Researcher: The surface this binder covers on molybdenum cofactor guanylyltransferase is formed by helices and their neighbouring loops, with much exposed alanine, leucine and proline.

The target sequence is: MAVLERQDLSGLLLAGGEGRRMGGQDKGLLPLHGEPLAAHVLRRLAPQVGRLLVSANRHQPQYLALARALDPQAQVLSDERSLCGGEAFAGPLAGMLAGLLACQTEWLLCTPCDLPALPQDLAARLWAGSQATAGGARPLAFPRDREGRLHPACCLLRRDLAPSLSDYLARGGRRVREWMHSQGAIEVAFEHPQDLRAFANLNHPADLAALQAQPALHAAPPEC

The starting binder, a 92-residue minibinder, is: NDIEEKIDEMFERGIELLDEYREAIKSGSDSEDLEKVLEKIKSLLEEVEKEEDEFREENPEEDEETKEIEFLFSLLIYFIKSVISQYNEKNQ

A model of the two together, with the target as the first chain:
């Protein structure tokens, strides 16, 4: 089984959501222990990949600054560039397509901006699962947590899926799991105790407050 | 709008200073040259803090637009301080 090297992998932070349940604020920029959520996620994503990408439709200079602190060549992408006849799409698939079109590596690791406890071995575990299938290697993998919940926006994608995703979106498809299953996606179990909080979504202000109380997720800002 | 554009400009300036710092480290610049870049970064931080203070004085109401602008200032300050921290780690 070949090992996926960092230089063969790009990382994409999905920061395009409107955050309606969070009062319309940009969820990736909400503070957790004095740092934006996106900063927490990027710090865990950057060591796993050879290039950082961020899909964002607003606050692009801010996301660029956060990513460039970790990768001097990081880029911010607009979902509008993914470009189904000039119509803007909402949802994670549009950001994924933008990333697939911009990435120069064979593989893309995607993550939502609201997973501050992102596993530091996410790429390695998704890769191992994608390669170890009885029917041959799969081009797409995403986690299943110990409660059986699927987290398809946190996924490993082969770059050559871009035409299929583009076609799906052009036909009006918007359902992440539907498209991913049609491409032979593999579910990878994340059931270790260390994964317990890795995929907890931040859908309401109370979710963020609960994270504030968890020192194990705390990443202190630089001392000033 | 004008204040948001100014904040965006200050982010871009911060990114440029981070790139300048990284280039100085890579090229083996001496401590005097590194201190000059650090002084530019600290000067930017002071400028940002003054702009934030002036904004608060001119906009004492806490409506949604004012909250968004203050949040962008706090993020800019966070970013610049993280750059200063990287410099301090390298000089120890």
């Amino acid at each position: 089984m070949a090992v996926l090297e960092r230089q063969d992998l790009s990382g994409l932070l999905l920061a395009g959501g409107e955050g309606r349940r969070m009062g319309g604020q940009d969820k990736g920029l909400l503070p957790l222990h004095g740092e934006p959520l996106a900063a927490h996620v990027l710090r865990r994503l950057a060591p796993q990949v050879g290039r950082l990408l961020v899909s964002a439709n607003r606050h692009q200079p801010q996301y660029l600054a956060l990513a460039r602190a970790l990768d001097p060549q990081a880029q911010v992408l607009s979902d509008e560039r993914s470009l189904c006849g000039g119509e803007a799409f909402a949802g994670p698939l549009a950001g994924m397509l933008a990333g697939l079109l911009a990435c120069q590596t064979e593989w893309l690791l995607c993550t939502p901006c609201d997973l501050p406890a992102l596993p530091q071995d996410l790429a390695a575990r998704l890769w191992a699962g994608s390669q170890a299938t009885a029917g041959g290697a799969r081009p797409l993998a995403f986690p299943r947590d110990r409660e059986g919940r699927l987290h398809p926006a946190c996924c490993l994608l082969r770059r050559d899926l871009a035409p299929s995703l583009s076609d799906y979106l052009a036909r009006g498809g918007r359902r992440v799991r539907e498209w991913m299953h049609s491409q032979g996606a593999i579910e990878v179990a994340f059931e270790h105790p260390q994964d317990l909080r890795a995929f907890a979504n931040l859908n309401h202000p109370a979710d963020l407050a609960a994270l504030q109380a968890q020192p194990a997720l705390h990443a202190a800002p630089p001392e000033c | 709008n004008d204040i948001e554009e100014k904040i965006d400009e200050m982010f871009e300036r911060g990114i440029e200073l981070l790139d300048e710092y990284r280039e100085a480290i890579k090229s083996g610049s001496d401590s005097e040259d590194l201190e000059k870049v650090l002084e530019k970064i600290k000067s930017l931080l002071e400028e940002v803090e003054k702009e934030e203070d002036e904004f608060r004085e001119e906009n004492p109401e806490e409506d949604e637009e004012t909250k968004e602008i203050e949040f962008l200032f706090s993020l800019l300050i966070y970013f610049i301080k993280s750059v200063i921290s990287q410099y301090n780690e390298k000089n120890q």

How do they meet?

Modeller: The binder's first and third helices lie against the target's stretch from His59 to Pro72, and the third also reaches the region from Leu29 to Ala39. Every structure and outcome here is computed, and none has been checked by experiment.

Researcher: Take Glu32Ser, in the binder's second helix. The glutamate has no consistent contact with the target.

Modeller: Predicted binding is about the same, so Glu32 stays. The serine cannot be placed with confidence, which limits any structural reading.

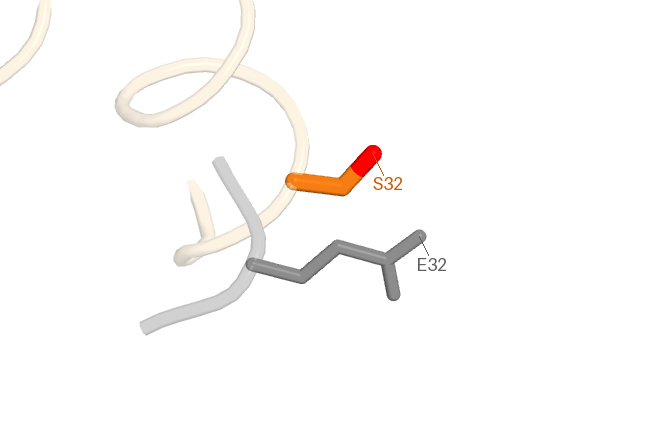
Glu32Ser, with no target residue near enough to draw; close-ups show the old side chain in gray, the new in orange and target residues in blue. In every panel, a dashed line is a polar contact in that particular model; only those that persist from model to model count as bonds in the text.

Researcher: What about Arg22His, in the first helix? The arginine hydrogen-bonds to the backbone of the target's Arg68 and Ala69 and rests against Pro72.

Modeller: This mutant is on a par with the starting design in silico and is not kept. Histidine still meets Pro72, but the hydrogen bonds go, as does the contact between binder Asp8 and target Pro61. Those bonds seem dispensable here.

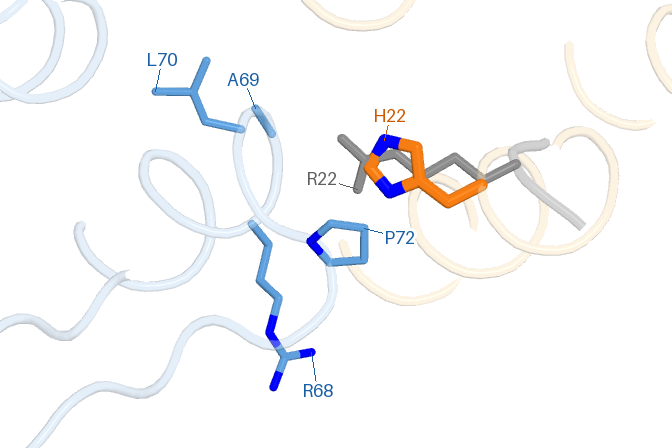
Arg22His beside target Arg68, Ala69, Leu70 and Pro72.

Researcher: Ile15, on the same helix, sits against the target's Leu64 and Ala65. What does Ile15Phe do?

Modeller: It is predicted to weaken binding, so isoleucine stays. The ring may be too bulky to lie so close to the target helix, but that is a guess, since its placement is uncertain.

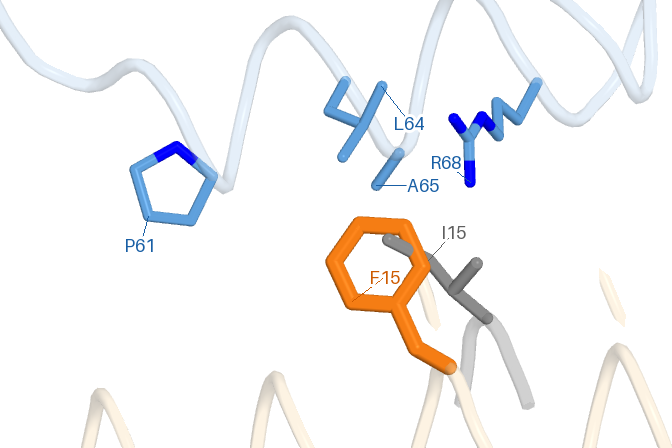
Ile15Phe with target Pro61, Leu64, Ala65 and Arg68.

Researcher: And Ser82Leu, in the third helix? The serine makes no lasting contact with the target.

Modeller: The mutant outperforms the starting design in silico by a wide margin and becomes the best design so far. Leucine reaches the target's Ala69, although binder Phe11 loses touch with Pro61. Probably the larger, nonpolar side chain covers a hydrophobic spot that serine leaves open.

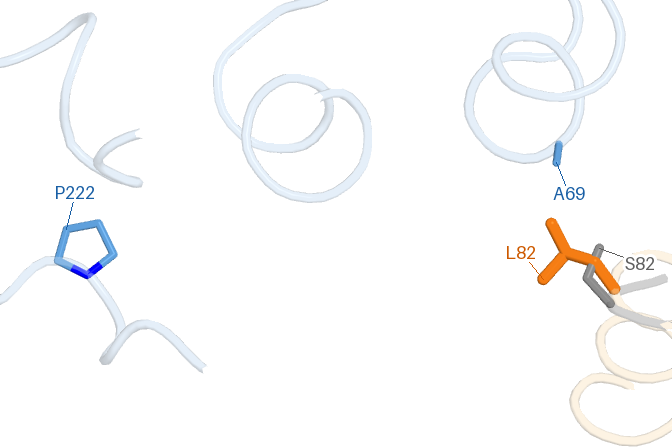
Ser82Leu with target Ala69 and Pro222.

Researcher: On that background, how does Leu72Met fare? This third-helix leucine lies against the target's Gln62.

Modeller: Predicted binding hardly moves, and Leu72 is retained. Methionine only brushes His59 and Gln62, while binder Phe11 regains Pro61. These small shifts may offset each other.

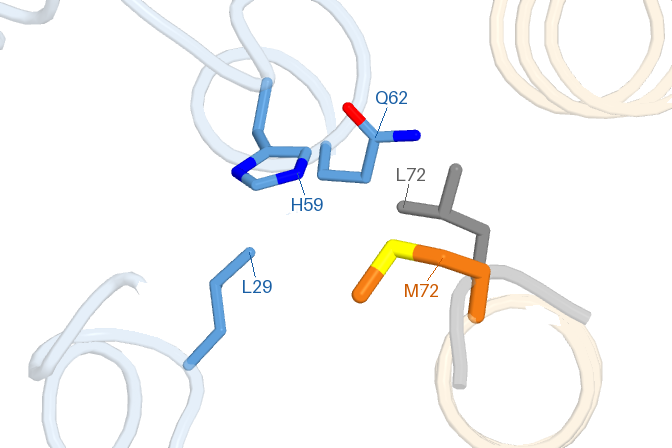
Leu72Met among target Leu29, His59 and Gln62.

Researcher: Its neighbour Phe71 presses against the target's Leu29 and Pro31. What happens with Phe71Asn?

Modeller: This mutant is predicted to bind much more tightly and takes over as the best design so far. Asparagine merely grazes Leu30, but elsewhere binder Phe11 recovers Pro61 and binder Leu75 gains Leu66. The ring may have been propping the helices away from the target, in which case a smaller residue lets them settle.

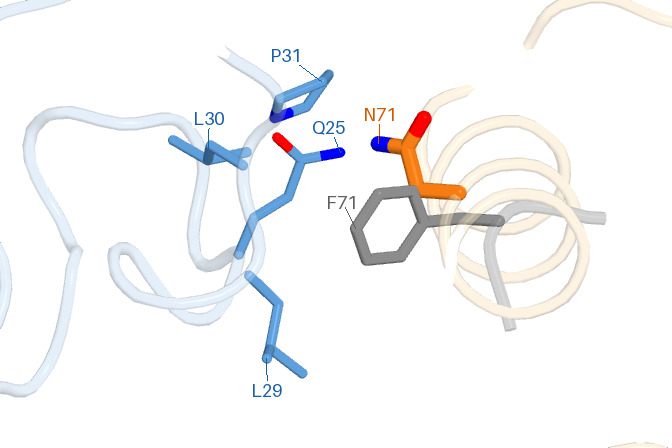
Phe71Asn beside target Gln25, Leu29, Leu30 and Pro31.

Researcher: Back in the first helix, Glu12 just skims the target's Pro61. What about Glu12Tyr?

Modeller: The mutant is more likely to bind, by the model, so Tyr12 joins Leu82 and Asn71 in the best design so far. Tyrosine makes full contact with Pro61. Proline's nonpolar ring plausibly suits an aromatic face better than a charged carboxylate.

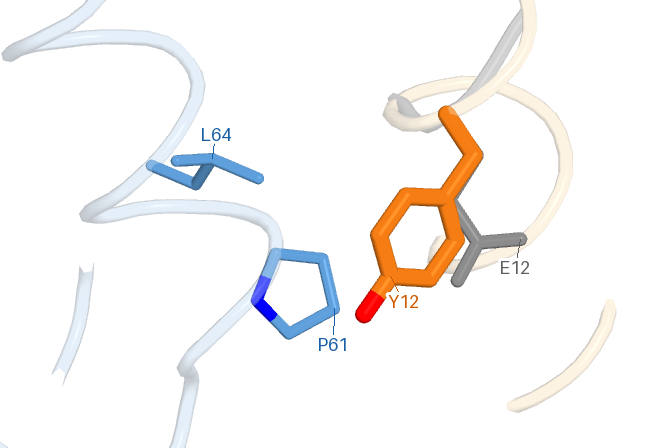
Glu12Tyr with target Pro61 and Leu64.

Researcher: Suppose that tyrosine, resting on Pro61, is changed again with Tyr12Leu.

Modeller: The two are about level in silico, and tyrosine stays. Leucine also covers Pro61, which suggests that this position rewards nonpolar surface and has no special need for an aromatic ring.

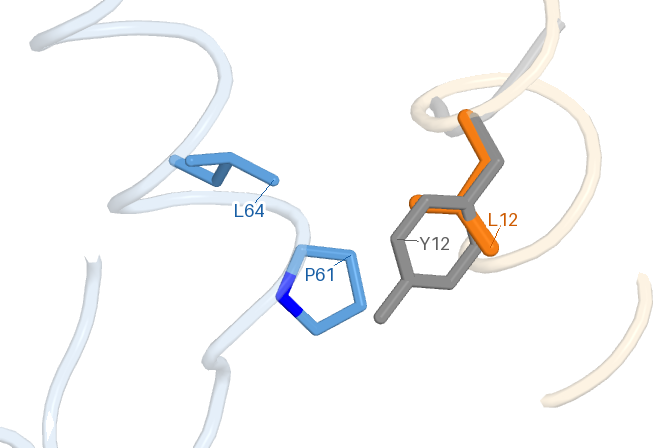
Tyr12Leu with target Pro61 and Leu64.

Researcher: Further along that helix, Asp19 forms a salt bridge with the target's Arg68. How does Asp19His compare?

Modeller: It leaves predicted binding much as it is and is not adopted. Histidine loses the bridge and finds no regular partner. The charge pair may be worth little because water competes for both groups.

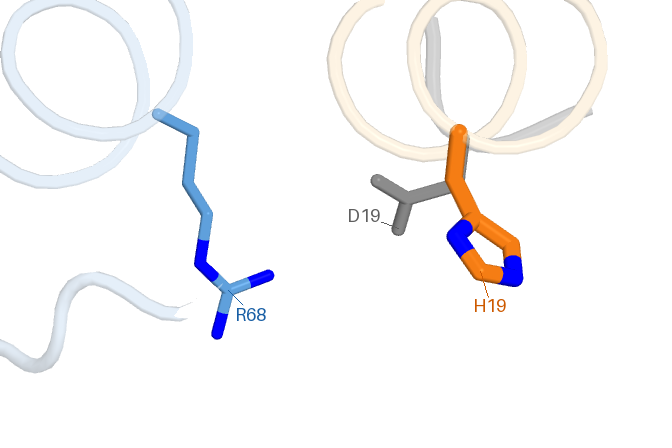
Asp19His opposite target Arg68.

Researcher: Asp8, early in the first helix, touches the target's Pro61 and hydrogen-bonds to Gln62. What does Asp8Tyr give?

Modeller: That mutant is predicted to bind far more weakly, so aspartate stays. Tyrosine lies against both Pro61 and Gln62, but the hydrogen bond is gone. Losing the bond, adding bulk, or both could be responsible.

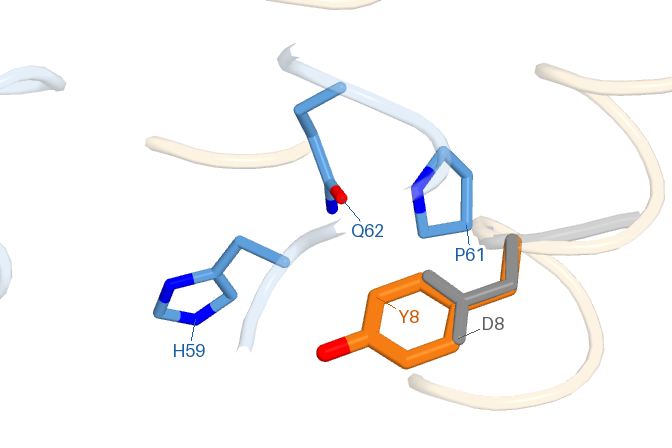
Asp8Tyr with target His59, Pro61 and Gln62.

Researcher: In the third helix, Phe79 covers the target's Ala65. What is the result of Phe79Thr?

Modeller: It underperforms badly in silico and is dropped. Threonine still touches Ala65, so the identity of the partner does not explain the loss. A small, partly polar side chain probably leaves unfilled space over the alanine, and it may support the binder's own helices less well.

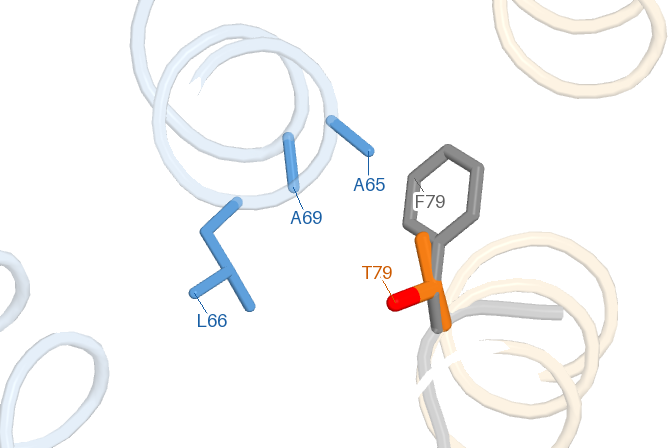
Phe79Thr facing target Ala65, Leu66 and Ala69.

Researcher: And Glu64Val, earlier in that helix, where the glutamate has no persistent partner on the target?

Modeller: The model finds no real difference, and Glu64 remains. Valine does not engage the target either, so its nonpolar surface presumably has nothing to cover.

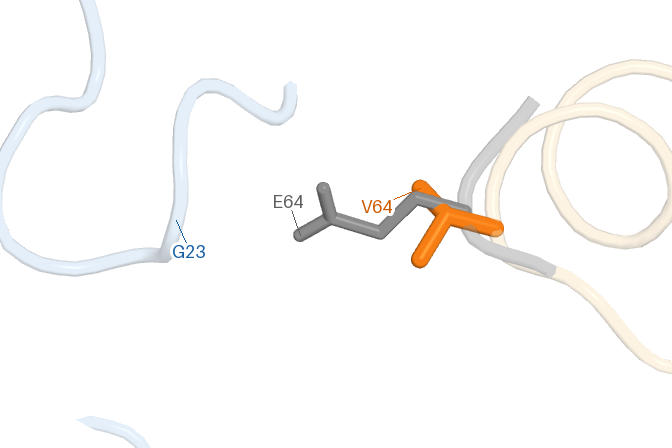
Glu64Val near target Gly23.

Researcher: Leu75, in the middle of the third helix, contacts the target's Leu29, Pro36, Gln62 and Leu66. What about Leu75Val?

Modeller: The substitution is predicted to strengthen binding and is carried into the best design so far. Valine keeps only Pro36, so the contacts alone do not account for the gain. As at position 71, a shorter side chain may let the helix sit more comfortably.

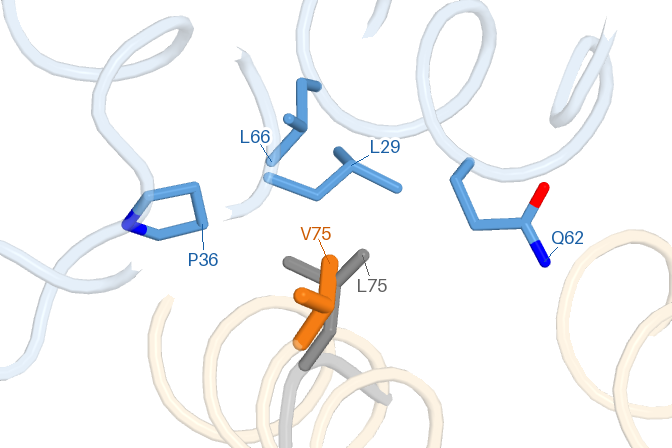
Leu75Val among target Leu29, Pro36, Gln62 and Leu66.

Researcher: Near the binder's C-terminus, Glu89 makes no sustained contact with the target. Does Glu89Gln matter?

Modeller: Predicted binding is essentially unchanged, so glutamate stays. Glutamine is no more engaged, and the charge here seems unimportant.

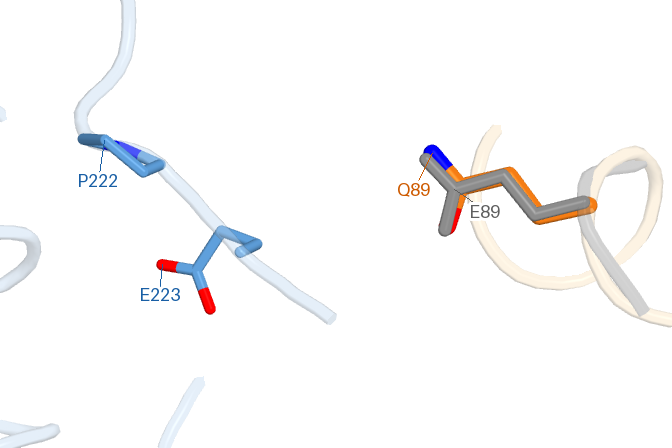
Glu89Gln near target Pro222 and Glu223.

Researcher: A turn earlier, Gln86 hydrogen-bonds to the backbone of the target's Ala69. How does Gln86Asn do?

Modeller: It roughly matches the best design so far in silico, without replacing it. Asparagine loses the contact, probably because it is too short, and that bond appears to contribute little.

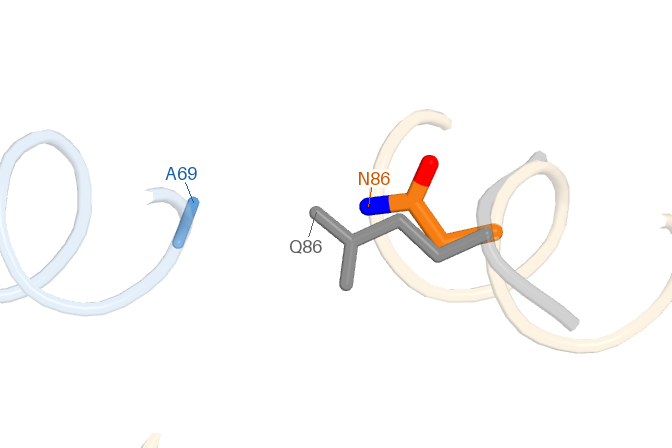
Gln86Asn beside target Ala69.

Researcher: What about Glu89Asp, at the glutamate that stays clear of the target?

Modeller: This mutant is about equally likely to bind, by the model, and Glu89 is kept. Aspartate also fails to engage the target. Together with the glutamine result, that suggests neither a little length nor the charge matters here.

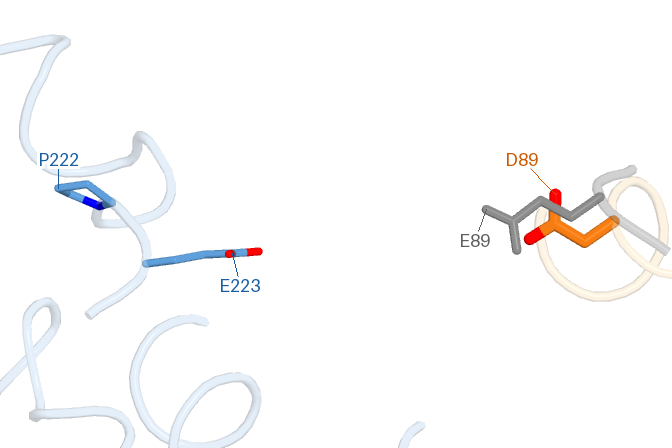
Glu89Asp near target Pro222 and Glu223.

Researcher: Which design comes out best overall?

Modeller: The one carrying Glu12Tyr + Phe71Asn + Leu75Val + Ser82Leu. It far outperforms the starting design in silico, and its interface is predicted with confidence. In this complex, Asn71 hydrogen-bonds to the backbone of the target's Leu29. Leu82 is no longer among the clear contacts, so covering Ala69 remains a tentative explanation for its benefit.

Its sequence is: NDIEEKIDEMFYRGIELLDEYREAIKSGSDSEDLEKVLEKIKSLLEEVEKEEDEFREENPEEDEETKEIENLFSVLIYFIKLVISQYNEKNQ

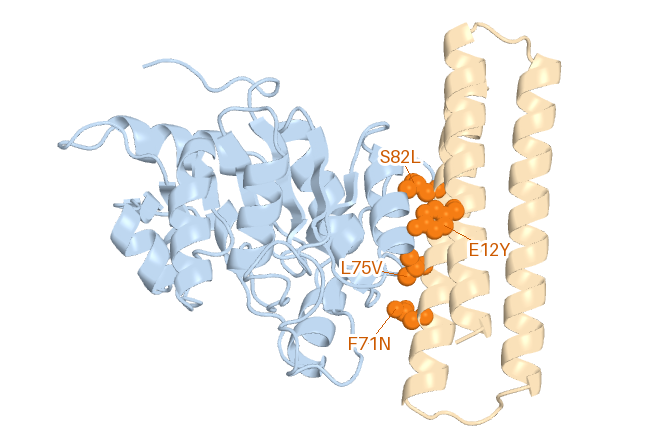
The whole final complex, with the target pale blue, the binder pale orange and the side chains that differ from the start as orange spheres.

Researcher: So what does this target want from a binder?

Modeller: The predictions favor nonpolar cover, of the right size, along the target helix from Pro61 to Ala69. On the binder's first helix, that means tyrosine or leucine at 12 over Pro61 and isoleucine at 15 against Leu64 and Ala65, with Asp8 hydrogen-bonding to Gln62. On the third, it means a large ring at 79 over Ala65 and leucine at 82. Binder Phe11 and Tyr78 also make broad contacts, though no substitution tests them.

Toward the target's Leu29 and Pro36, the predictions favor smaller side chains: asparagine at binder position 71 and valine at 75. They argue against aromatic bulk at 8, 15 or 71, and against shrinking 79 to threonine. The polar contacts from 19, 22 and 86 can each be lost at little predicted cost, and the substitutions at 32, 64 and 89, which lie off the interface, offer no clear gain.